Designing a minibinder against a Bacillaceae minor capsid protein

The target was a minor capsid protein from Bacillaceae, or possibly one domain of it. Its binding site combined an extended N-terminal segment, a short helix, and several strands with their adjoining loops.

Target sequence: MAIIKQIPKKLLVHSVKYQPLIGNDGWNNEYGEEITINHVRVVPITSMNRSSNSEGKQANHTVIIDRVNSSYFPDDAKAGDKITFRGTGREATLVKYPSAFDSDPHHLAIEVI

Starting minibinder, 84 residues: SIIVDVDGNEIEVDVLNFLYDKENGIAFLNATASVNGGRPFRMIAFLYEDEIYLAPVDDIYTVTQKEVDDIKRALKIIILKLLN

Folding the sequences together gives this model.
Amino acid sequence: MAIIKQIPKKLLVHSVKYQPLIGNDGWNNEYGEEITINHVRVVPITSMNRSSNSEGKQANHTVIIDRVNSSYFPDDAKAGDKITFRGTGREATLVKYPSAFDSDPHHLAIEVI
Amino acid sequence: SIIVDVDGNEIEVDVLNFLYDKENGIAFLNATASVNGGRPFRMIAFLYEDEIYLAPVDDIYTVTQKEVDDIKRALKIIILKLLN
Repeated sequence: MAIIKQIPKKLLVHSVKYQPLIGNDGWNNEYGEEITINHVRVVPITSMNRSSNSEGKQANHTVIIDRVNSSYFPDDAKAGDKITFRGTGREATLVKYPSAFDSDPHHLAIEVI
Repeated sequence: SIIVDVDGNEIEVDVLNFLYDKENGIAFLNATASVNGGRPFRMIAFLYEDEIYLAPVDDIYTVTQKEVDDIKRALKIIILKLLN
């Protein structure tokens, strides 16, 4: 069915904490329950952005969460969600759910700043 | 960009980043790929124990299983050259 194999746990050596953005009170973002996601991959990126602003800043990492092999798969991750890796909280700036050939995504790719 | 011919398909790869995790023996290639001048799509490829694993960033609805296999072969060639 899927033409791309799932990412094996042996490549998913990192853990992150995930918190969905659920609101804003005008001063501070409000986040939902913190969930630890094991068996993810945090990959540094070097993309350049010609213009800079808080949303357009160069992303520092991509977090890969495998639908099958990661310990938890967020179904509705979005820009603004919080990812904490090695004690540093970062904002998701781009979130994609790539699929191969079926309606279920293969994995989740989250760029963080 | 790098162009690799694989089994009758022309694979054009634009490398965005390359990393080698020596401790775990994993090479990473962040790249865009297109098949025969088609729409490019971004992916992260992992080379581990002589196998390529893909984490596409974009949906890849427009490619066949053969084209995916040819892309993996092209990415492996590129990664192995970058390791040397």

In the starting design, the binder's Phe28, Phe46, Tyr48 and Tyr53 lay against a surface that included the target's Pro8, Leu11, Arg41, Val43 and Ile64. The binder's fifth strand and the loop after it met the target's Ile4, Lys96, Ser99 and His107. All structures and changes in binding described here were computed, not measured. Each mutant was made from the running best and compared with it.

R42E, in the binder's fourth strand, gave a predicted gain over the starting design. Arg42 had formed a salt bridge with the target's Glu111, whereas Glu42 paired with the target's Arg50. Nearby charges of both signs can let a reversed charge find a new partner, and the new pairing may have fitted better. Elsewhere, the target's Lys10 exchanged a salt bridge with binder Glu49 for a hydrogen bond with binder Tyr53. R42E was carried forward.

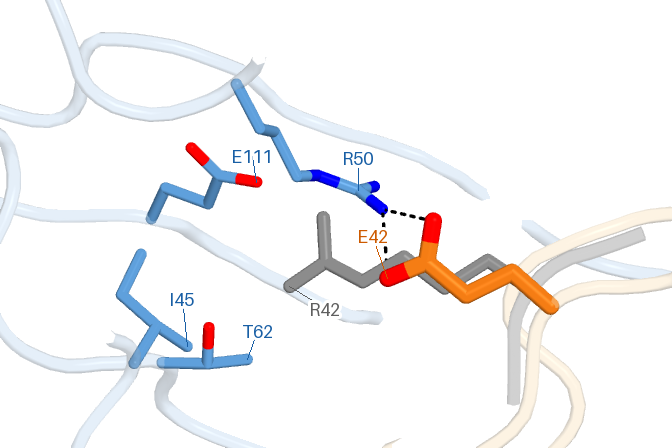
R42E is shown with the old side chain in gray, the new one in orange, and target residues Ile45, Arg50, Thr62 and Glu111 in blue. These views use one predicted model apiece and draw its polar contacts as dashes; the text follows the consensus of the predictions, so the two can differ.

P56T, in the fifth strand, made a poorer predicted binder. Threonine kept the backbone hydrogen bond to the target's His107 but lost proline's packing against the target's Ile4, and binder Ile60 came away from target Phe101. Either the nonpolar surface of the proline ring or its restraint on the backbone could have mattered. Pro56 stayed.

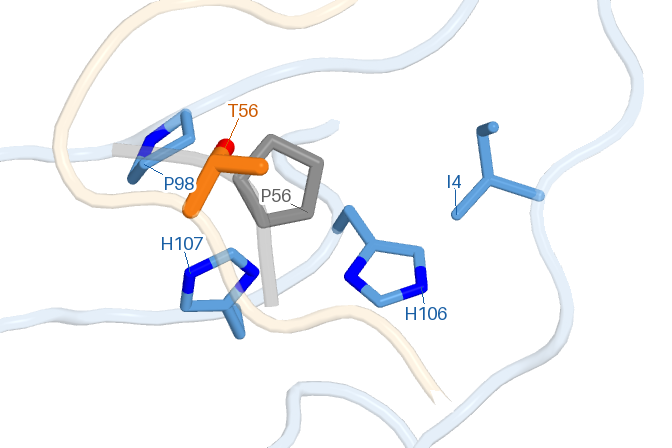
P56T is shown with target residues Ile4, Pro98, His106 and His107.

The loop substitution N24M was computed to be unfavorable and was dropped. Asn24 had only grazed the target's Val13, while methionine packed against it. Two nonpolar side chains would ordinarily suit each other, so the contacts did not explain this result.

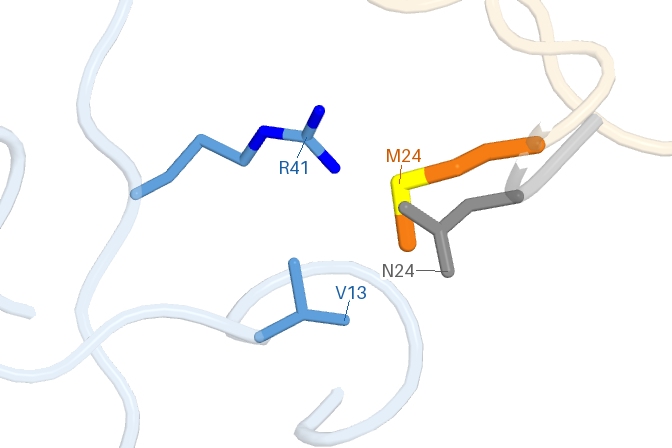
N24M is shown beside the target's Val13 and Arg41.

P56L brought a predicted loss. Leucine preserved both of proline's interactions and added packing against the target's Pro98, Ala100 and His107, although binder Asn17 lost its hydrogen bond to the backbone of target Pro44. Because contact with the target's Ile4 survived here, its loss could not account for both threonine and leucine. Proline's compact, rigid shape was a likelier common factor, and the running best was unchanged.

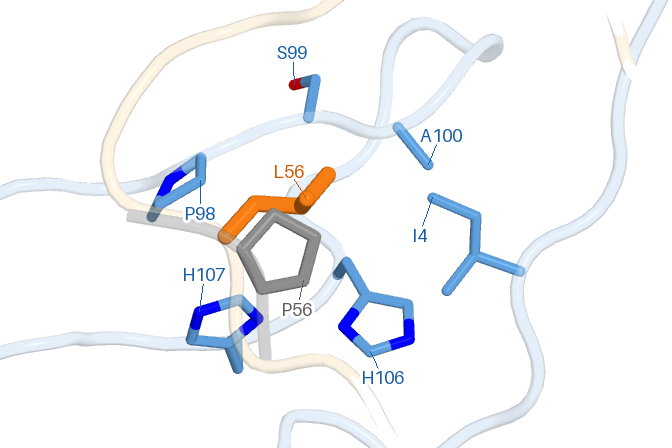
P56L is shown among target residues Ile4, Pro98, Ala100 and His107.

V57F, in the loop after the fifth strand, made a far better predicted binder. Valine had made only glancing contact with the target's Lys96 and Pro98. Phenylalanine reached the target's Thr46, Ser47 and Ala109, probably filling space that the shorter side chain had left open. Binder Leu19 and Asn30 also settled against target Ile45, and binder Leu16 against target Met48, though a few contacts elsewhere were lost. R42E+V57F became the running best.

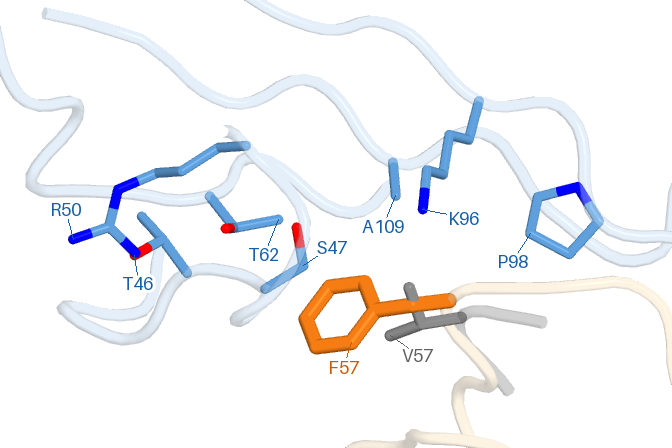
V57F is shown with the target's Thr46, Ser47, Lys96, Pro98 and Ala109.

L54F, in the fifth strand, was computed to be unfavorable. Both leucine and phenylalanine packed against the target's Ile4, and the mutant added contacts elsewhere with the target's Ala2, Phe101 and His107. These changes offered no clear reason for the result, though the ring may have been harder to accommodate. Leu54 was retained.

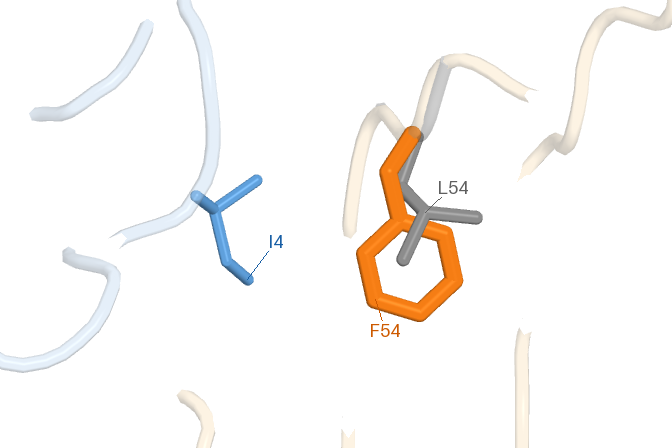
L54F is shown next to the target's Ile4.

A predicted loss followed L19T, in the second strand. Leucine had rested on the target's Pro44 and Ile45, while threonine made no lasting contact with the target. The shorter, more polar side chain probably could not cover this nonpolar patch, and the substitution was not kept.

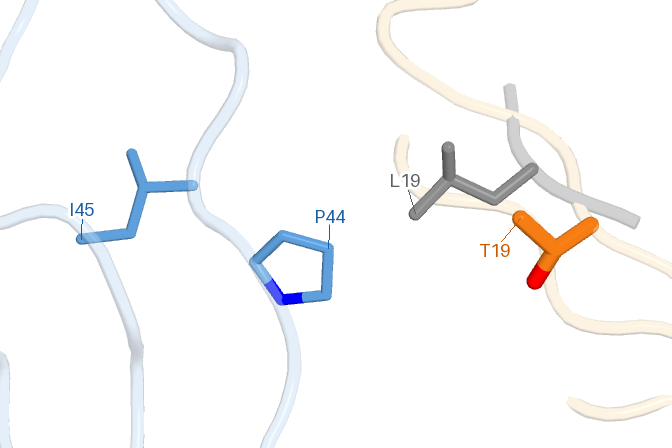
L19T is shown with target residues Pro44 and Ile45.

V63L, in the loop before the binder's helix, was computed to be favorable. Valine had no persistent target contact, whereas leucine brushed the target's Met1 and Ala2, and binder Tyr53 gained packing against target Lys5. The extra reach may have helped seat the target's N-terminus, although such light contact was only a partial explanation. The running best became R42E+V57F+V63L.

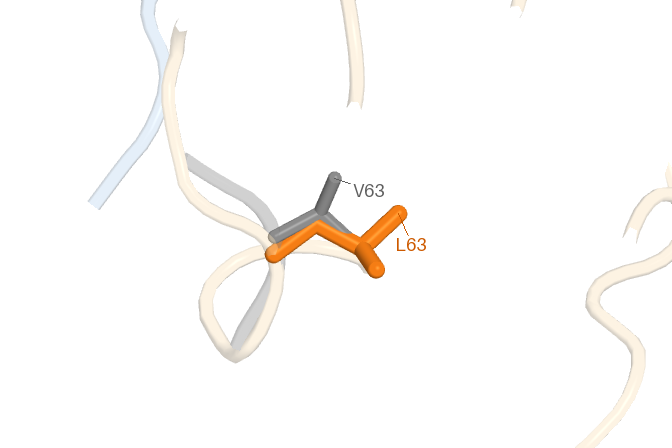
V63L is shown with no target residue close enough to be drawn.

Y61G, in the same loop, left predicted binding about the same. Tyr61 had shared a backbone-to-backbone hydrogen bond with the target's Ala100. Glycine only skimmed the target's Met1, Ser99 and Ala100, but binder Asp59 gained a hydrogen bond to target Ser99, which may have compensated. The aromatic ring seemed dispensable, but with no advantage to the change, Tyr61 stayed.

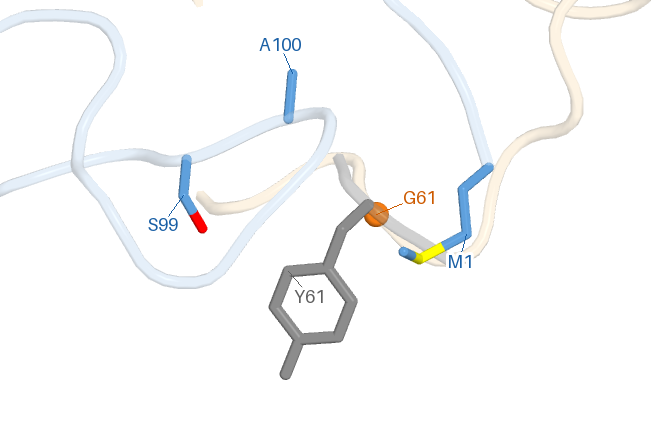
Y61G is shown near the target's Met1, Ser99 and Ala100.

P56Y produced a large predicted loss and was discarded. Tyrosine kept the backbone bond to the target's His107 and left its Ile4, instead packing against its Thr62, Lys96 and Ala109 and hydrogen bonding to its Glu111. Meanwhile binder Leu19 and Asn30 lost target Ile45, and binder Phe28 lost target Arg41. The bulky ring appeared to make its own contacts at the expense of the wider fit, again pointing to the value of proline's shape.

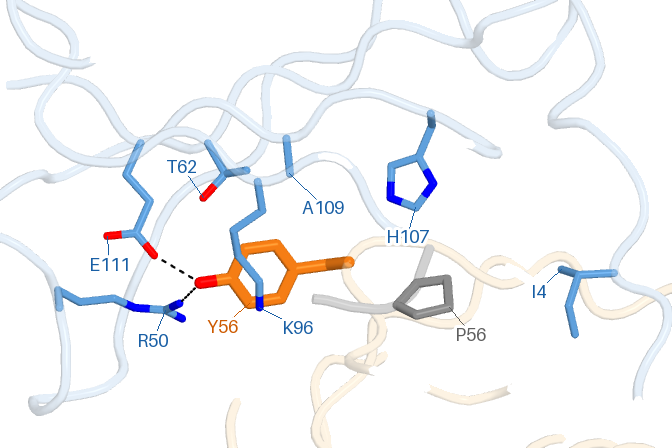
P56Y is shown with target residues Ile4, Thr62, Lys96, His107, Ala109 and Glu111.

The third-strand mutant N30H was a poorer predicted binder. Asparagine had packed against the target's Ile45, but histidine hardly met it. The larger, flat ring may have been unable to lie where the small amide did, and Asn30 remained.

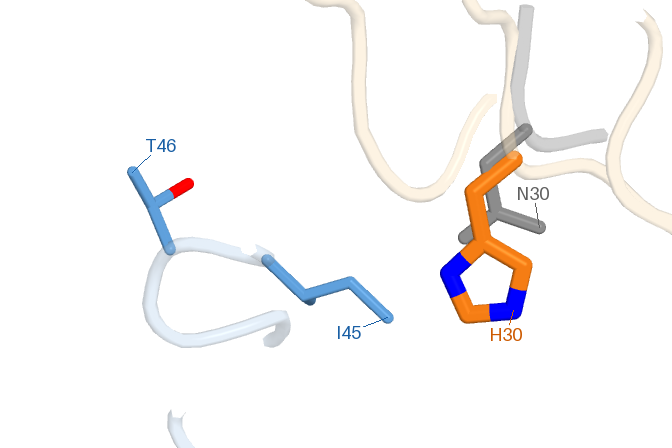
N30H is shown beside the target's Ile45 and Thr46.

F57G was computed to be unfavorable. Removing the ring removed its packing against the target's Ser47 and Ala109, leaving a faint contact with the target's Pro98. Binder Asn17 gained hydrogen bonds, but binder Leu19 and Asn30 slipped off target Ile45. Together with the valine comparison, this suggested that a large side chain at position 57 supported neighboring contacts as well as its own. Phe57 was kept.

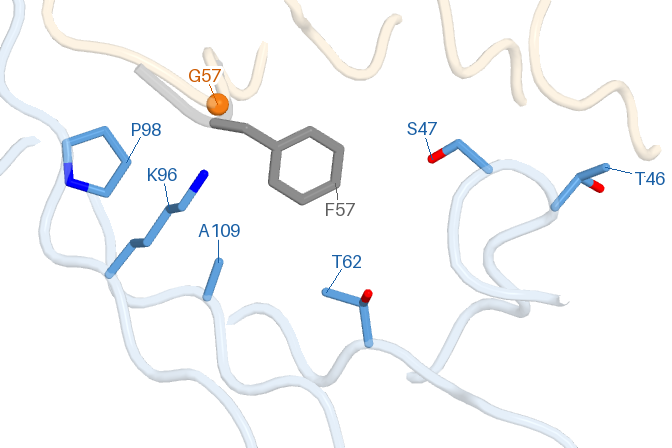
F57G is shown with the target's Thr46, Ser47, Pro98 and Ala109.

The loop substitution D58N was computed to be roughly neutral and was not adopted. In the running best, Asp58 lay only loosely against the target's Lys96 and Pro98, and asparagine did likewise. As the two side chains are similar in shape, the negative charge apparently contributed little in this setting.

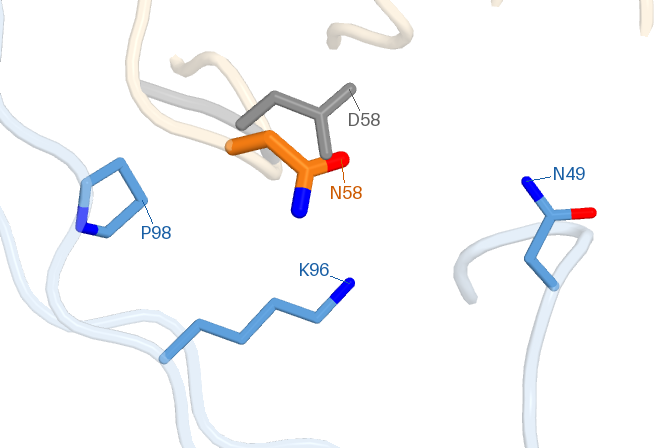
D58N is shown with target residues Asn49, Lys96 and Pro98.

V68D, in the binder's helix, made a far poorer predicted binder. Valine had packed against the target's Ala2, while aspartate made only marginal contact with the target's Ala2, Ile3 and Ile4. Binder Glu42 also lost its hold on target Met48, and binder Glu51 its salt bridge with target Lys5. A carboxylate is costly to shield from water and probably suited this nonpolar stretch badly. Val68 stayed.

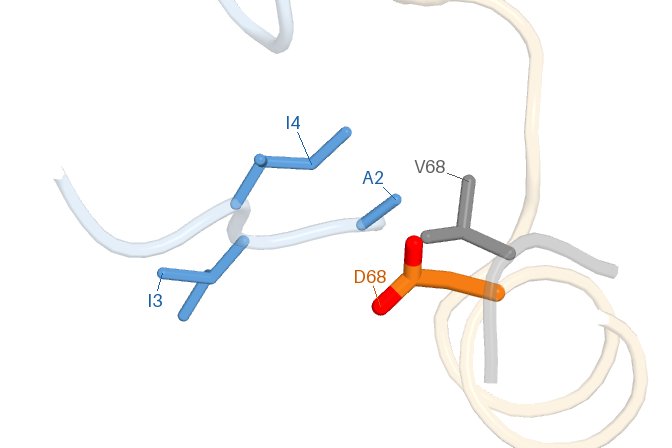
V68D is shown alongside the target's Ala2, Ile3 and Ile4.

Y61H gave a predicted loss and was set aside. Histidine packed against the target's Phe101 but lacked the backbone bond to its Ala100. Glycine had given up that bond without penalty, so the cost may have lain elsewhere: here binder Phe57 also lost target Ala109, and binder Val68 lost target Ala2.

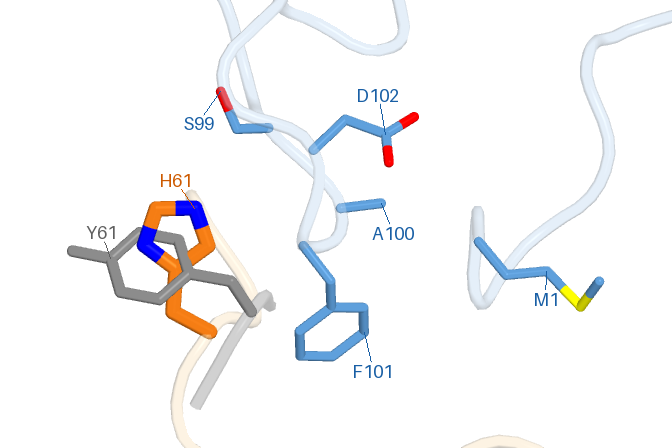
Y61H is shown with the target's Met1, Ser99, Ala100, Phe101 and Asp102.

E42L was computed to be strongly unfavorable. In the running best, Glu42 now lay against the target's Ser47 and Met48 and hydrogen bonded to the Met48 backbone. Leucine, whose side chain cannot form such a bond, kept only the Ser47 contact. Since glutamate had also outperformed arginine, the position seemed to favor a hydrogen bond acceptor or a negative charge. Glu42 was retained.

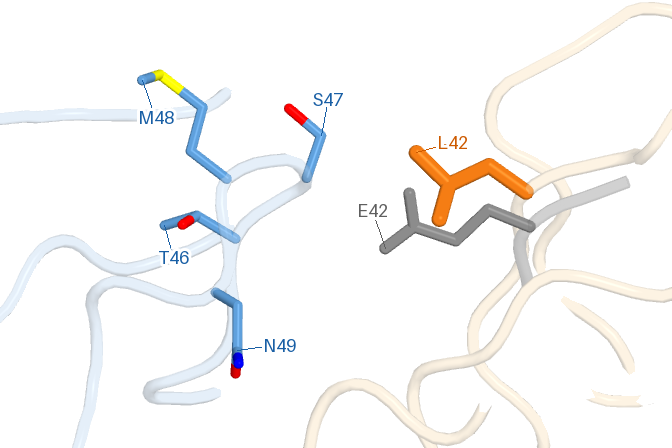
E42L is shown with target residues Thr46, Ser47, Met48 and Asn49.

A large predicted loss came with D58G. Light contact with the target's Lys96 and Pro98 gave way to equally light contact with its Pro98 and Ser99, and binder Leu19 lost target Ile45. These shifts hardly explained so large an effect. Because asparagine had been tolerated, added loop flexibility was a likelier cause than lost charge. Asp58 remained.

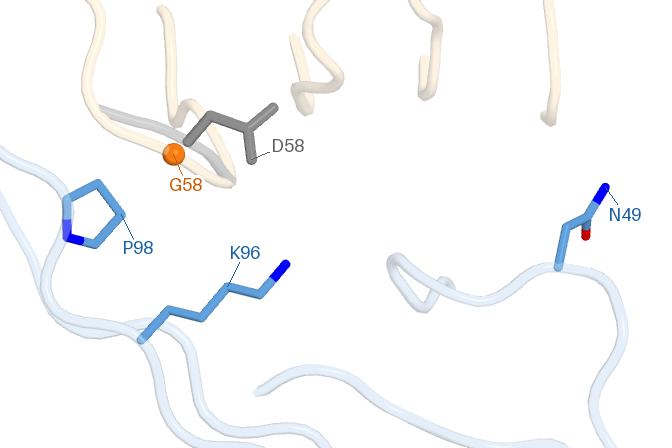
D58G is shown near the target's Asn49, Lys96 and Pro98.

I26P, in the loop before the third strand, made a better predicted binder. Proline kept isoleucine's packing against the target's Leu11 and added a backbone hydrogen bond to the target's Arg41. Proline has no backbone NH to donate, so its ring may have held the carbonyl in position to accept that bond. Packing also shifted elsewhere: binder Phe28 traded target Arg41 for Pro44, binder Phe57 replaced Leu19 on target Ile45, and binder Ala55 met target Ile64. The substitution was kept.

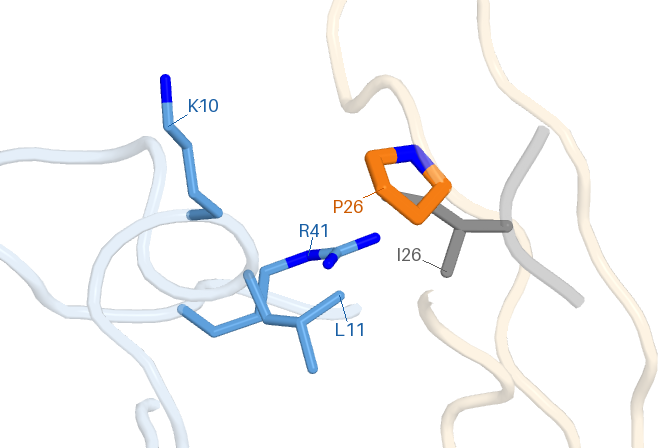
I26P is shown with the target's Lys10, Leu11 and Arg41.

The best design overall was I26P+R42E+V57F+V63L, a far better predicted binder than the start, with a confidently modelled interface.

Final sequence: SIIVDVDGNEIEVDVLNFLYDKENGPAFLNATASVNGGRPFEMIAFLYEDEIYLAPFDDIYTLTQKEVDDIKRALKIIILKLLN

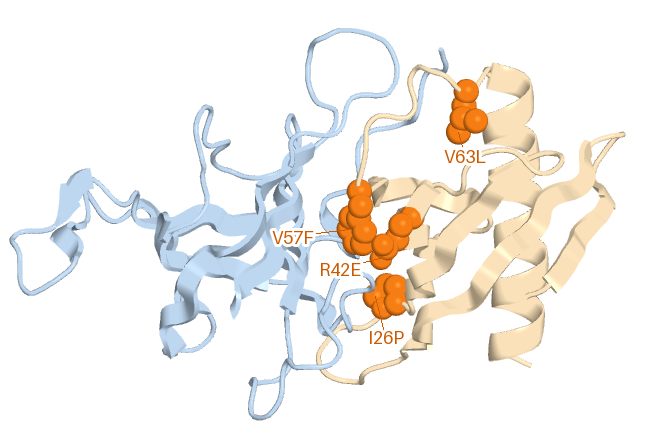
The final complex is shown with the target in pale blue, the binder in pale orange, and the side chains that differ from the start as orange spheres.

The predictions favored a binder that covered this target's nonpolar patches with aromatic and aliphatic side chains. In the final design, binder Phe46, Tyr48 and Tyr53 gathered around target Leu11, while binder Leu19, Phe28, Asn30 and Ile44 covered the target stretch from Val43 to Ile45. The largest predicted gain came from an aromatic ring at binder position 57, which ended up against target Ile45 and Thr62. Near the target's N-terminus, the preferred binder residues were also nonpolar: Val68 against target Ala2, and Leu63, whose backbone finally paired with that of target Met1.

The predictions also favored proline at binder positions 26 and 56, where compact packing accompanied backbone hydrogen bonds to target Arg41 and His107. Glutamate was preferred at binder position 42, although its partners varied between models. Position 58 accepted aspartate or asparagine, even though Asp58 formed a salt bridge with target Lys96 in the final model, and position 61 accepted tyrosine or glycine but fared worse with histidine.

The changes most strongly disfavored in the binder were tyrosine at 56, aspartate at 68, leucine at 42 and glycine at 58. Smaller side chains at 19 and 57 and larger ones at 24, 30 and 54 also brought predicted losses. Several poorer predicted binders had gained contacts, so added bulk appeared to help only where the surrounding interface had room for it.